# Side-chain changes in a minibinder against a mycobacterial STAS/SEC14 protein

The starting design was an 80-residue helical minibinder lying across the helices and adjoining loops of a STAS/SEC14 domain-containing protein from Mycobacteriaceae.

Target sequence: MIEVLQDMPAGVAGIRVSGRVTANDFHQFTPALDRMLDTDEIRFVEVIGSDYEGFGPGGLLADVKQGFRTIKHLRGFKRTAVVTDKEWIGHTLHALAWMIPGEVALFGLDQIDAAKQWAAS

Starting design: HLSPFQQEEAYTIGLLKSVLSAILNGDKKKTLKYFIELDEDEDAEEEVEKMTEEEKDELIKYLYIVVAYKLVKFIVMLNR

The two are predicted to dock like this:
């Protein structure tokens, strides 16, 4: 499931992923993604719940395609907060952080409010 | 025997590995061709043609980040 987060600080977009993410979840999210990518300063929060289990039908291919969709907009990313307790995500981001434009920060699931404020600032 | 779902996953992993291989071999033309085909934007080829070499190098760096992250994410999800 992909849920568009409510109660975000002004100028900050966010999602929560949970369970198995399908191609239909990505298709429903695409309009919100496109609106975010069209802004001059992209401030983003992604919450990866402890209940995130990976991909359902068509989900992996859709995830990859949406990743490629964002590549030409990566320069617009100012702050991206990744909120999760999954250690493998933290390790991957630390390995890639030197290449990522803007600022990327990792927060625990008990720190979601701090993540929102950091992405806004 | 792979289900339709498993066949799509195998195809997607193969695609990511092919893109990664092109990047690591320094094959700039092949790497940019993958981006154009996968972007699904009608203007992607024209946008890439207008880029400086520095802009192309930056695009390839961003593509590497995305491909590496997706491969790690998928491998971890398959095992757990």

Binder helix 4 supplied most of the interface, running from target R75 past I71, F68 and M99 to F55 and W88. Helix 1 covered the target's G58 loop, L60, L61 and V64. Helix 2 met target F68 and I71, with nearby binder carboxylates pairing with target K65 and K72.

All structures and binding outcomes here were computed, with no measurements behind them. Each round altered the best design so far, the template, and was judged against it.

## 1. Y64I

Following Y64I, the binder was predicted to bind more weakly, so the template stayed. The helix 4 tyrosine had rested against target M99. A shorter, branched isoleucine may cover methionine less well than an aromatic ring, but the variant could not be placed reliably enough to tell.

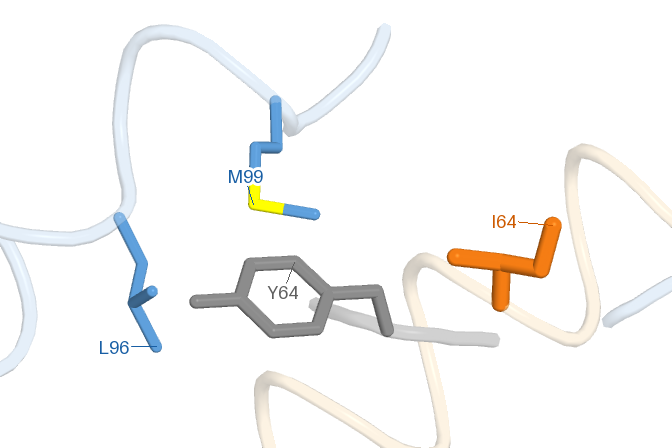
Y64I near target L96 and M99, with the old side chain gray, the new one orange and target residues blue. Throughout, dashed lines are the polar contacts of just the one model drawn; the text follows the consensus of the predictions, so the two can differ.

## 2. L16Y

Predicted affinity with L16Y was badly compromised, and the change was dropped. The helix 1 leucine had packed against target V64. No dependable pose emerged for the variant; tyrosine was plausibly too long and polar for this aliphatic contact.

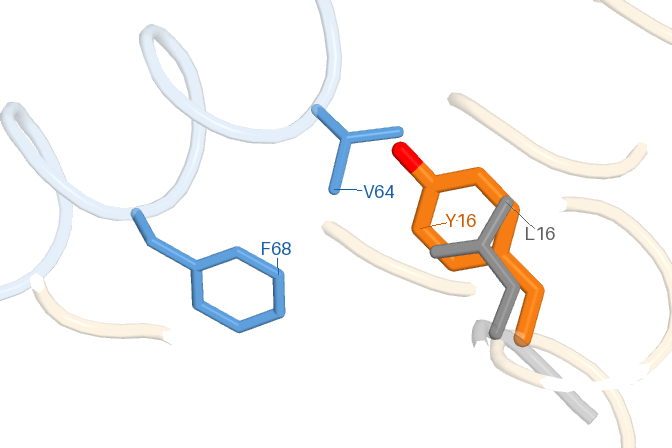
L16Y beside target V64 and F68.

## 3. F74L

Introducing F74L left the expected affinity about the same, and the template kept phenylalanine. On helix 4, leucine held the contact with target L60 but gave up F55. Meanwhile, binder E8 gained hydrogen bonds to the target backbone at G59, L60 and L61, which may have offset the lost aromatic packing.

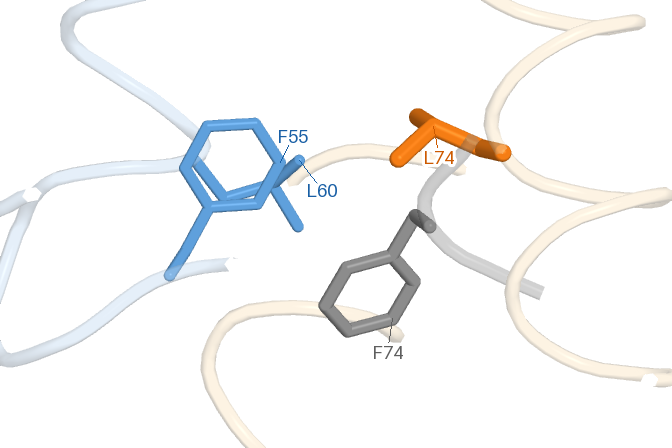
F74L with target F55 and L60.

## 4. V67F

Following V67F, modelled binding was far weaker, and valine stayed. This helix 4 residue had sat against the ring of target F68. A second ring may have crowded the two helices apart, although there was no trustworthy pose to confirm it.

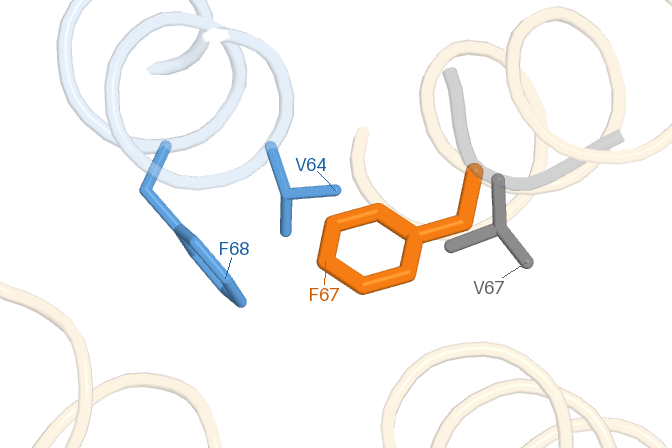
V67F near target V64 and F68.

## 5. F35Y

Predicted affinity with F35Y improved, making this the new template. Both rings packed from helix 2 onto target I71. Elsewhere, binder T12, D39 and Y62 lost their respective contacts with target V64, K72 and P101. The contacts therefore did not explain why the added hydroxyl helped.

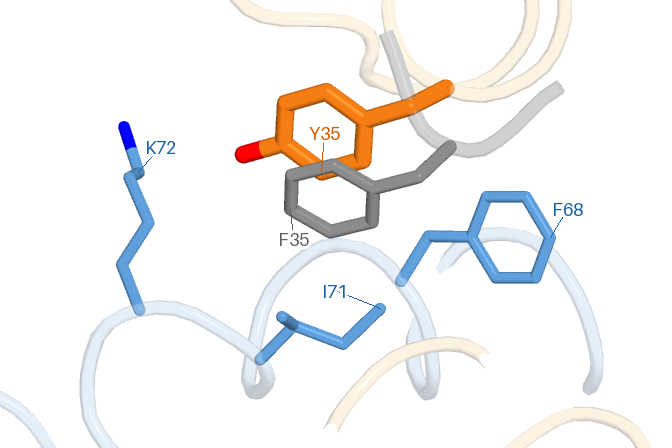
F35Y alongside target F68, I71 and K72.

## 6. E8K and L38A

Introducing E8K and L38A sharply lowered the computed affinity, and neither was kept. E8 on helix 1 had hydrogen-bonded to the backbone of target G58 and G59, while L38 on helix 2 had leaned on target F68. Lysine's side chain cannot accept hydrogen bonds as glutamate does, and alanine offers little packing surface. With the pose uncertain, either loss could have been responsible.

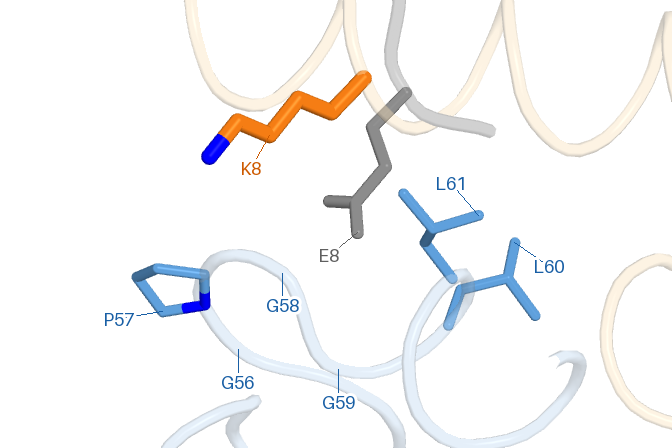
E8K beside the target stretch from G56 to L61.

## 7. T12L

Following T12L, the binder was expected to bind more weakly, so threonine remained. Leucine extended this helix 1 contact from target L60 to L61 as well, and binder V72 picked up target T92. However, binder E8 lost its hydrogen bond and packing at target G58, and binder L16 left target V64. The extra bulk may have unsettled its neighbours along the helix.

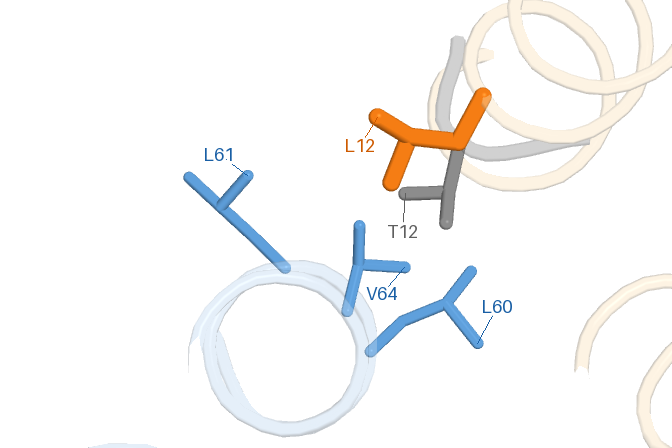
T12L with target L60, L61 and V64.

## 8. L38I and F74R

Modelled affinity with L38I and F74R was reduced, and the template stood. Isoleucine on helix 2 kept target F68 and added K65. On helix 4, F74 had touched target F55, L60, D63 and V64 in this template, whereas arginine reached only L60. Among other shifts, binder Y35 lost target I71, and binder Y69 and V72 lost target L96. A charge in a largely nonpolar patch seemed the likelier cost, but neither change was tested alone.

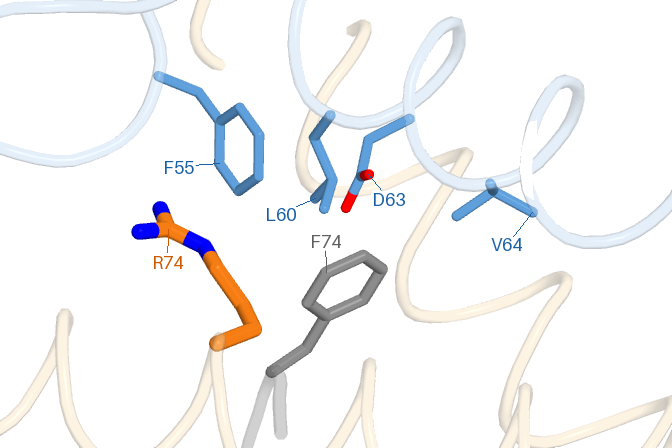
F74R among target F55, L60, D63 and V64.

## 9. L15P and E40R

Introducing L15P and E40R greatly lowered the predicted affinity, and both were discarded. Binder L15 had only grazed target L61, but proline there could distort helix 1. The binder's loop residue E40 had formed a salt bridge with target K65, which arginine would tend to repel. Both explanations remained inferences, since the variant had no reliable placement.

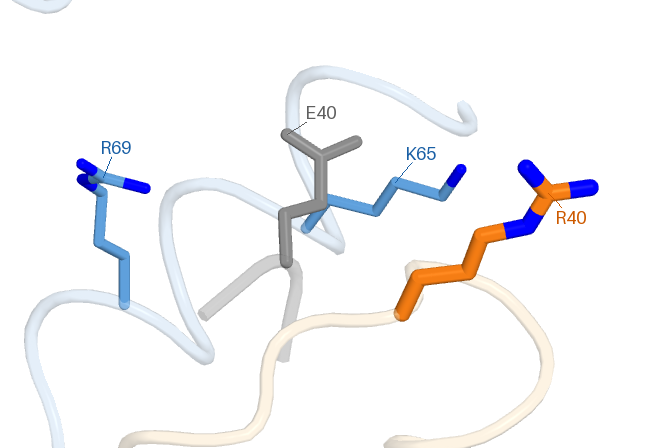
E40R near target K65 and R69, with the variant laid onto the template's pose.

## 10. Y34D and I65F

Following Y34D and I65F, computed binding was much weaker, leaving the template unchanged. Y34 on helix 2 had scarcely reached target F68, and I65 on helix 4 had packed against target M99. The variant's position was unresolved. Aspartate might have destabilised the binder's own helix, or phenylalanine might have been too bulky beside the methionine.

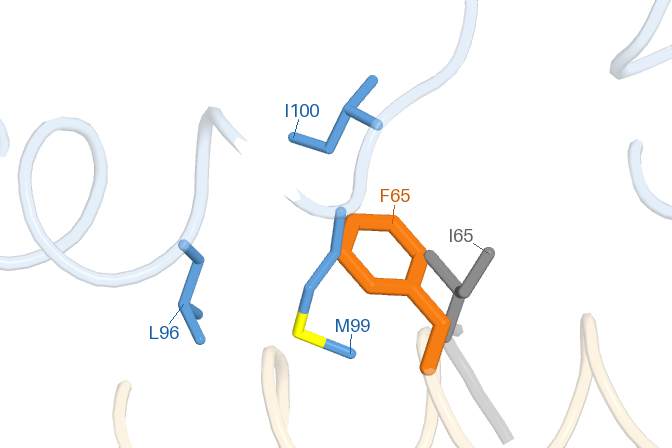
I65F near target L96, M99 and I100, with the variant superimposed on the template's pose.

## 11. E8K and L16I

Expected affinity with E8K and L16I fell steeply, and the pair was dropped. These helix 1 positions had supplied hydrogen bonds to target G58 and G59 and packing against target V64. No convincing pose was obtained. Lysine at position 8 had now featured in two large losses, which cast suspicion on it without clearing the isoleucine.

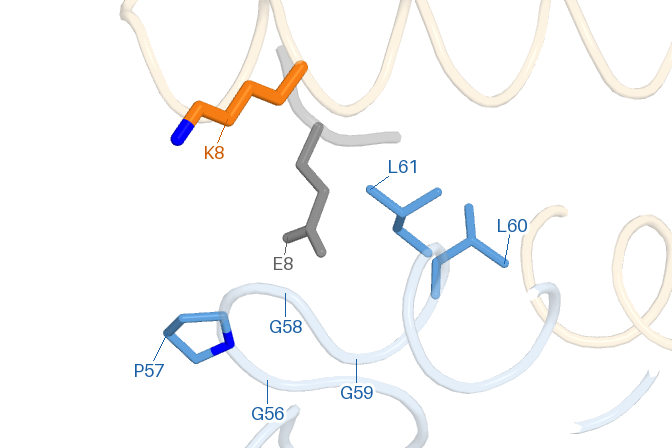
E8K by the target's G56 to G58 loop and the adjoining G59, L60 and L61.

## 12. L63I

Introducing L63I greatly raised the predicted affinity, and the variant became the template. This helix 4 position contacted target F68 and I71 both before and after, while binder E8 gained a hydrogen bond to the backbone of target L60. Moving the branch closer to the main chain may have seated the helix better, though such similar contacts hardly accounted for the size of the gain.

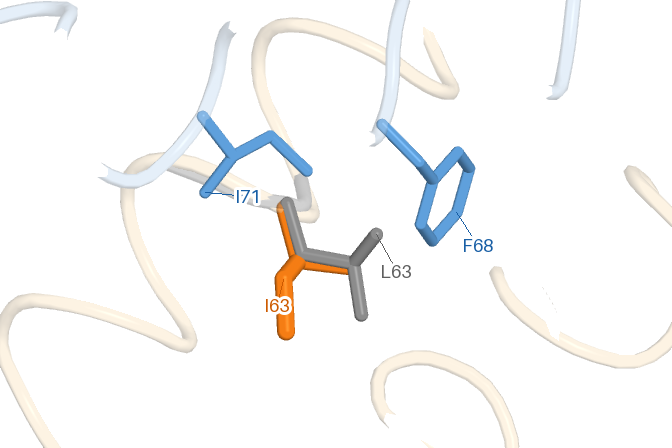
L63I against target F68 and I71.

## 13. M77L

Following M77L, the binder was modelled to bind about as strongly as before, and methionine was retained. Near the end of helix 4, leucine preserved the packing against target F55 and W88 and added G54. These aromatic rings apparently accepted either medium-sized hydrophobic side chain.

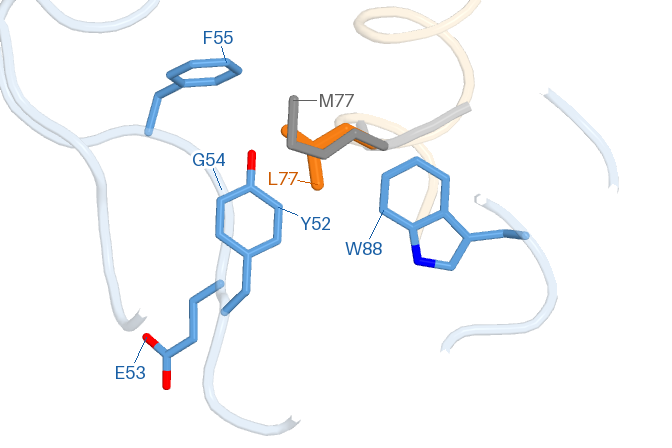
M77L with target W88 and the loop from Y52 to F55.

## 14. V66F

Computed affinity with V66F was severely compromised, so the change was rejected. The helix 4 valine had sat against target G67 and I71. Phenylalanine kept both and reached target F68, but binder K70 stopped packing against target D63. Glycine lets a neighbouring helix approach closely, and a large ring probably hindered that approach despite touching more residues.

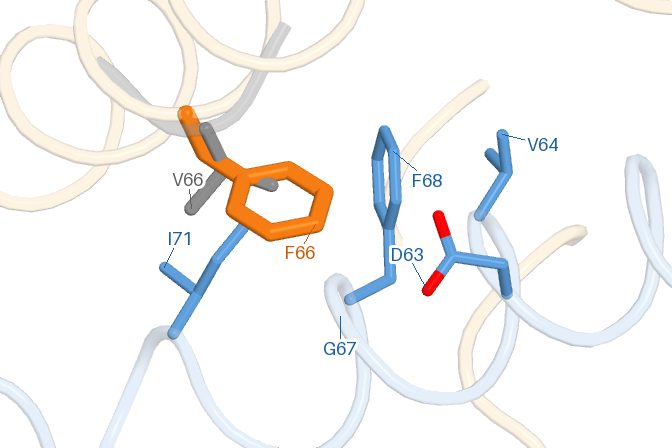
V66F opposite target D63, V64, G67, F68 and I71.

## 15. T12A

Introducing T12A lowered the expected affinity, and the template was unchanged. Alanine on helix 1 kept target L60 and added L61, but binder F5 lost target L60, and binder E8 lost its hydrogen bonds to target G59 and L60. Both a larger and a smaller replacement had now disturbed E8, suggesting that threonine helped position this helix.

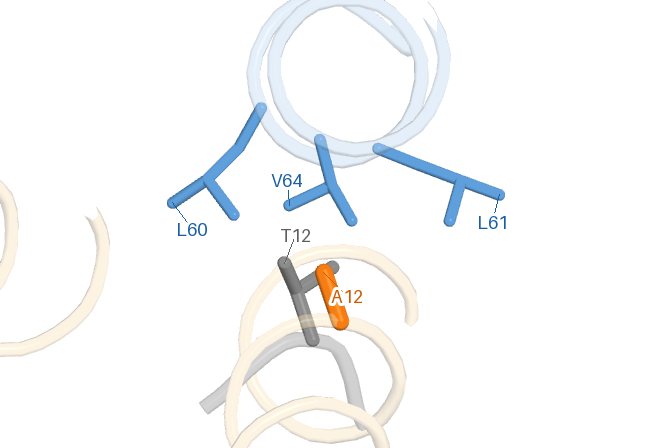
T12A beside target L60, L61 and V64.

## 16. E47P and I65V

Following E47P and I65V, predicted binding weakened, and neither change was carried forward. Proline removed the salt bridge from helix 3 to target K72 and made no lasting target contact. Valine on helix 4 retained target M99 and added I100, while binder R80 left target W88. The missing charge pair or a strained helix 3 could explain the result, although valine's share was unknown.

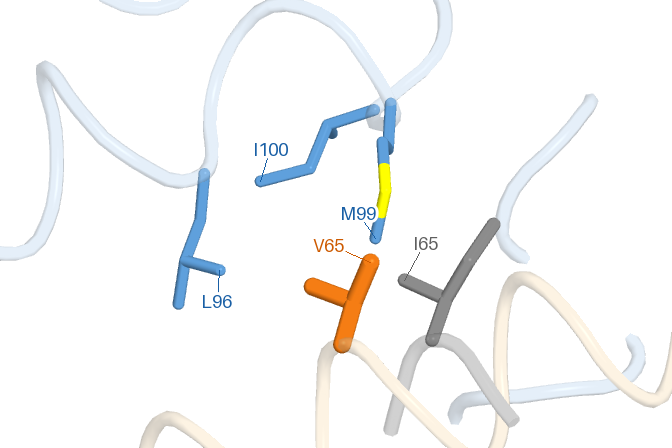
I65V with target L96, M99 and I100.

## 17. Y62D and Y69V

Modelled affinity with Y62D and Y69V improved, and both helix 4 changes entered the template. Y62 had packed against target L74 and R75; aspartate kept L74 and took over the salt bridge to R75 from binder E58. Valine preserved the other tyrosine's contact with target L96. Binder I65, V66 and A68 gained target L74, F68 and M99, respectively. Shedding two large rings may have let the helix settle closer, but the credit belonged to the pair.

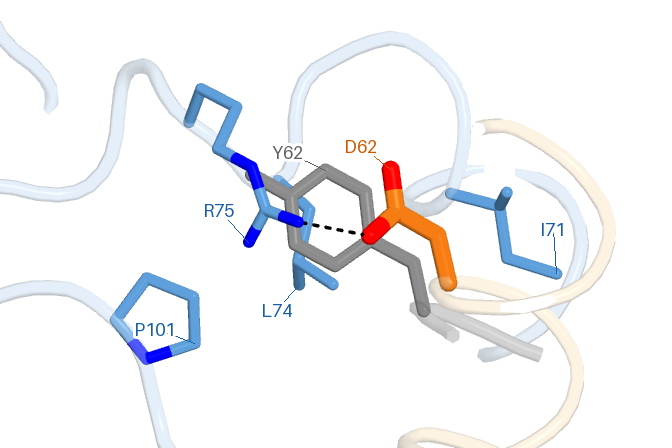
Y62D among target I71, L74, R75 and P101.

## 18. D39S and K73F

Introducing D39S and K73F raised the predicted affinity, and both were kept. On helix 2, D39 had only brushed target K72 in this template; serine met target F68 and made a backbone hydrogen bond to target R69, a bond that binder E40 also gained. On helix 4, phenylalanine kept lysine's contact with target F55 and traded the salt bridge to target D63 for packing against W88. The aromatic cluster, the new hydrogen bonds or both could have helped.

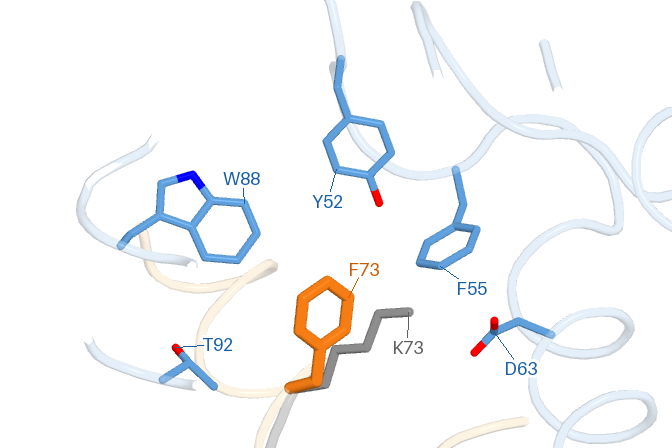
K73F amid target Y52, F55, D63, W88 and T92.

## The final design and what the target wants

The best design carried F35Y, D39S, Y62D, L63I, Y69V and K73F. It was predicted to bind far more strongly than the start, with a confidently modelled interface.

Final design: HLSPFQQEEAYTIGLLKSVLSAILNGDKKKTLKYYIELSEDEDAEEEVEKMTEEEKDELIKDIYIVVAVKLVFFIVMLNR

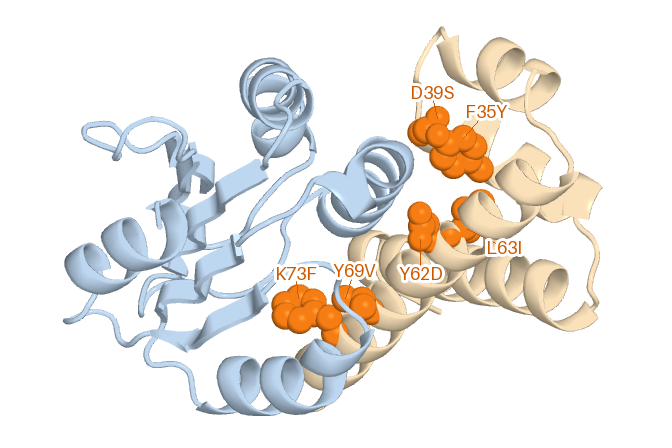
The final complex, with the target pale blue, the binder pale orange and side chains that differ from the start as orange spheres.

The predictions favored compact, branched hydrophobic residues where helix 4 crossed target G67, F68 and I71: isoleucine at binder position 63 and valines at 66 and 67. Rings suited the flanks, with binder Y35 on target I71 and binder Y64 on target M99. Binder positions 74 and 77 both tolerated leucine. On helix 1, the preferred arrangement had E8 bonding to the target backbone around G58, with binder T12 and L16 against target L60 and V64.

Around that core, the best models paired binder carboxylates at 40, 41, 47 and 62 with target K65, K72 and R75. They also placed binder V69 on target L96, binder S39 by target R69, and binder F73 against target F55 and W88, though D62 with V69 and S39 with F73 were supported only as pairs.

The predictions argued most clearly against large rings at binder positions 16, 66 and 67. On the less direct evidence of paired changes, they also disfavored prolines within helices and positive charges at 8, 40 and 74.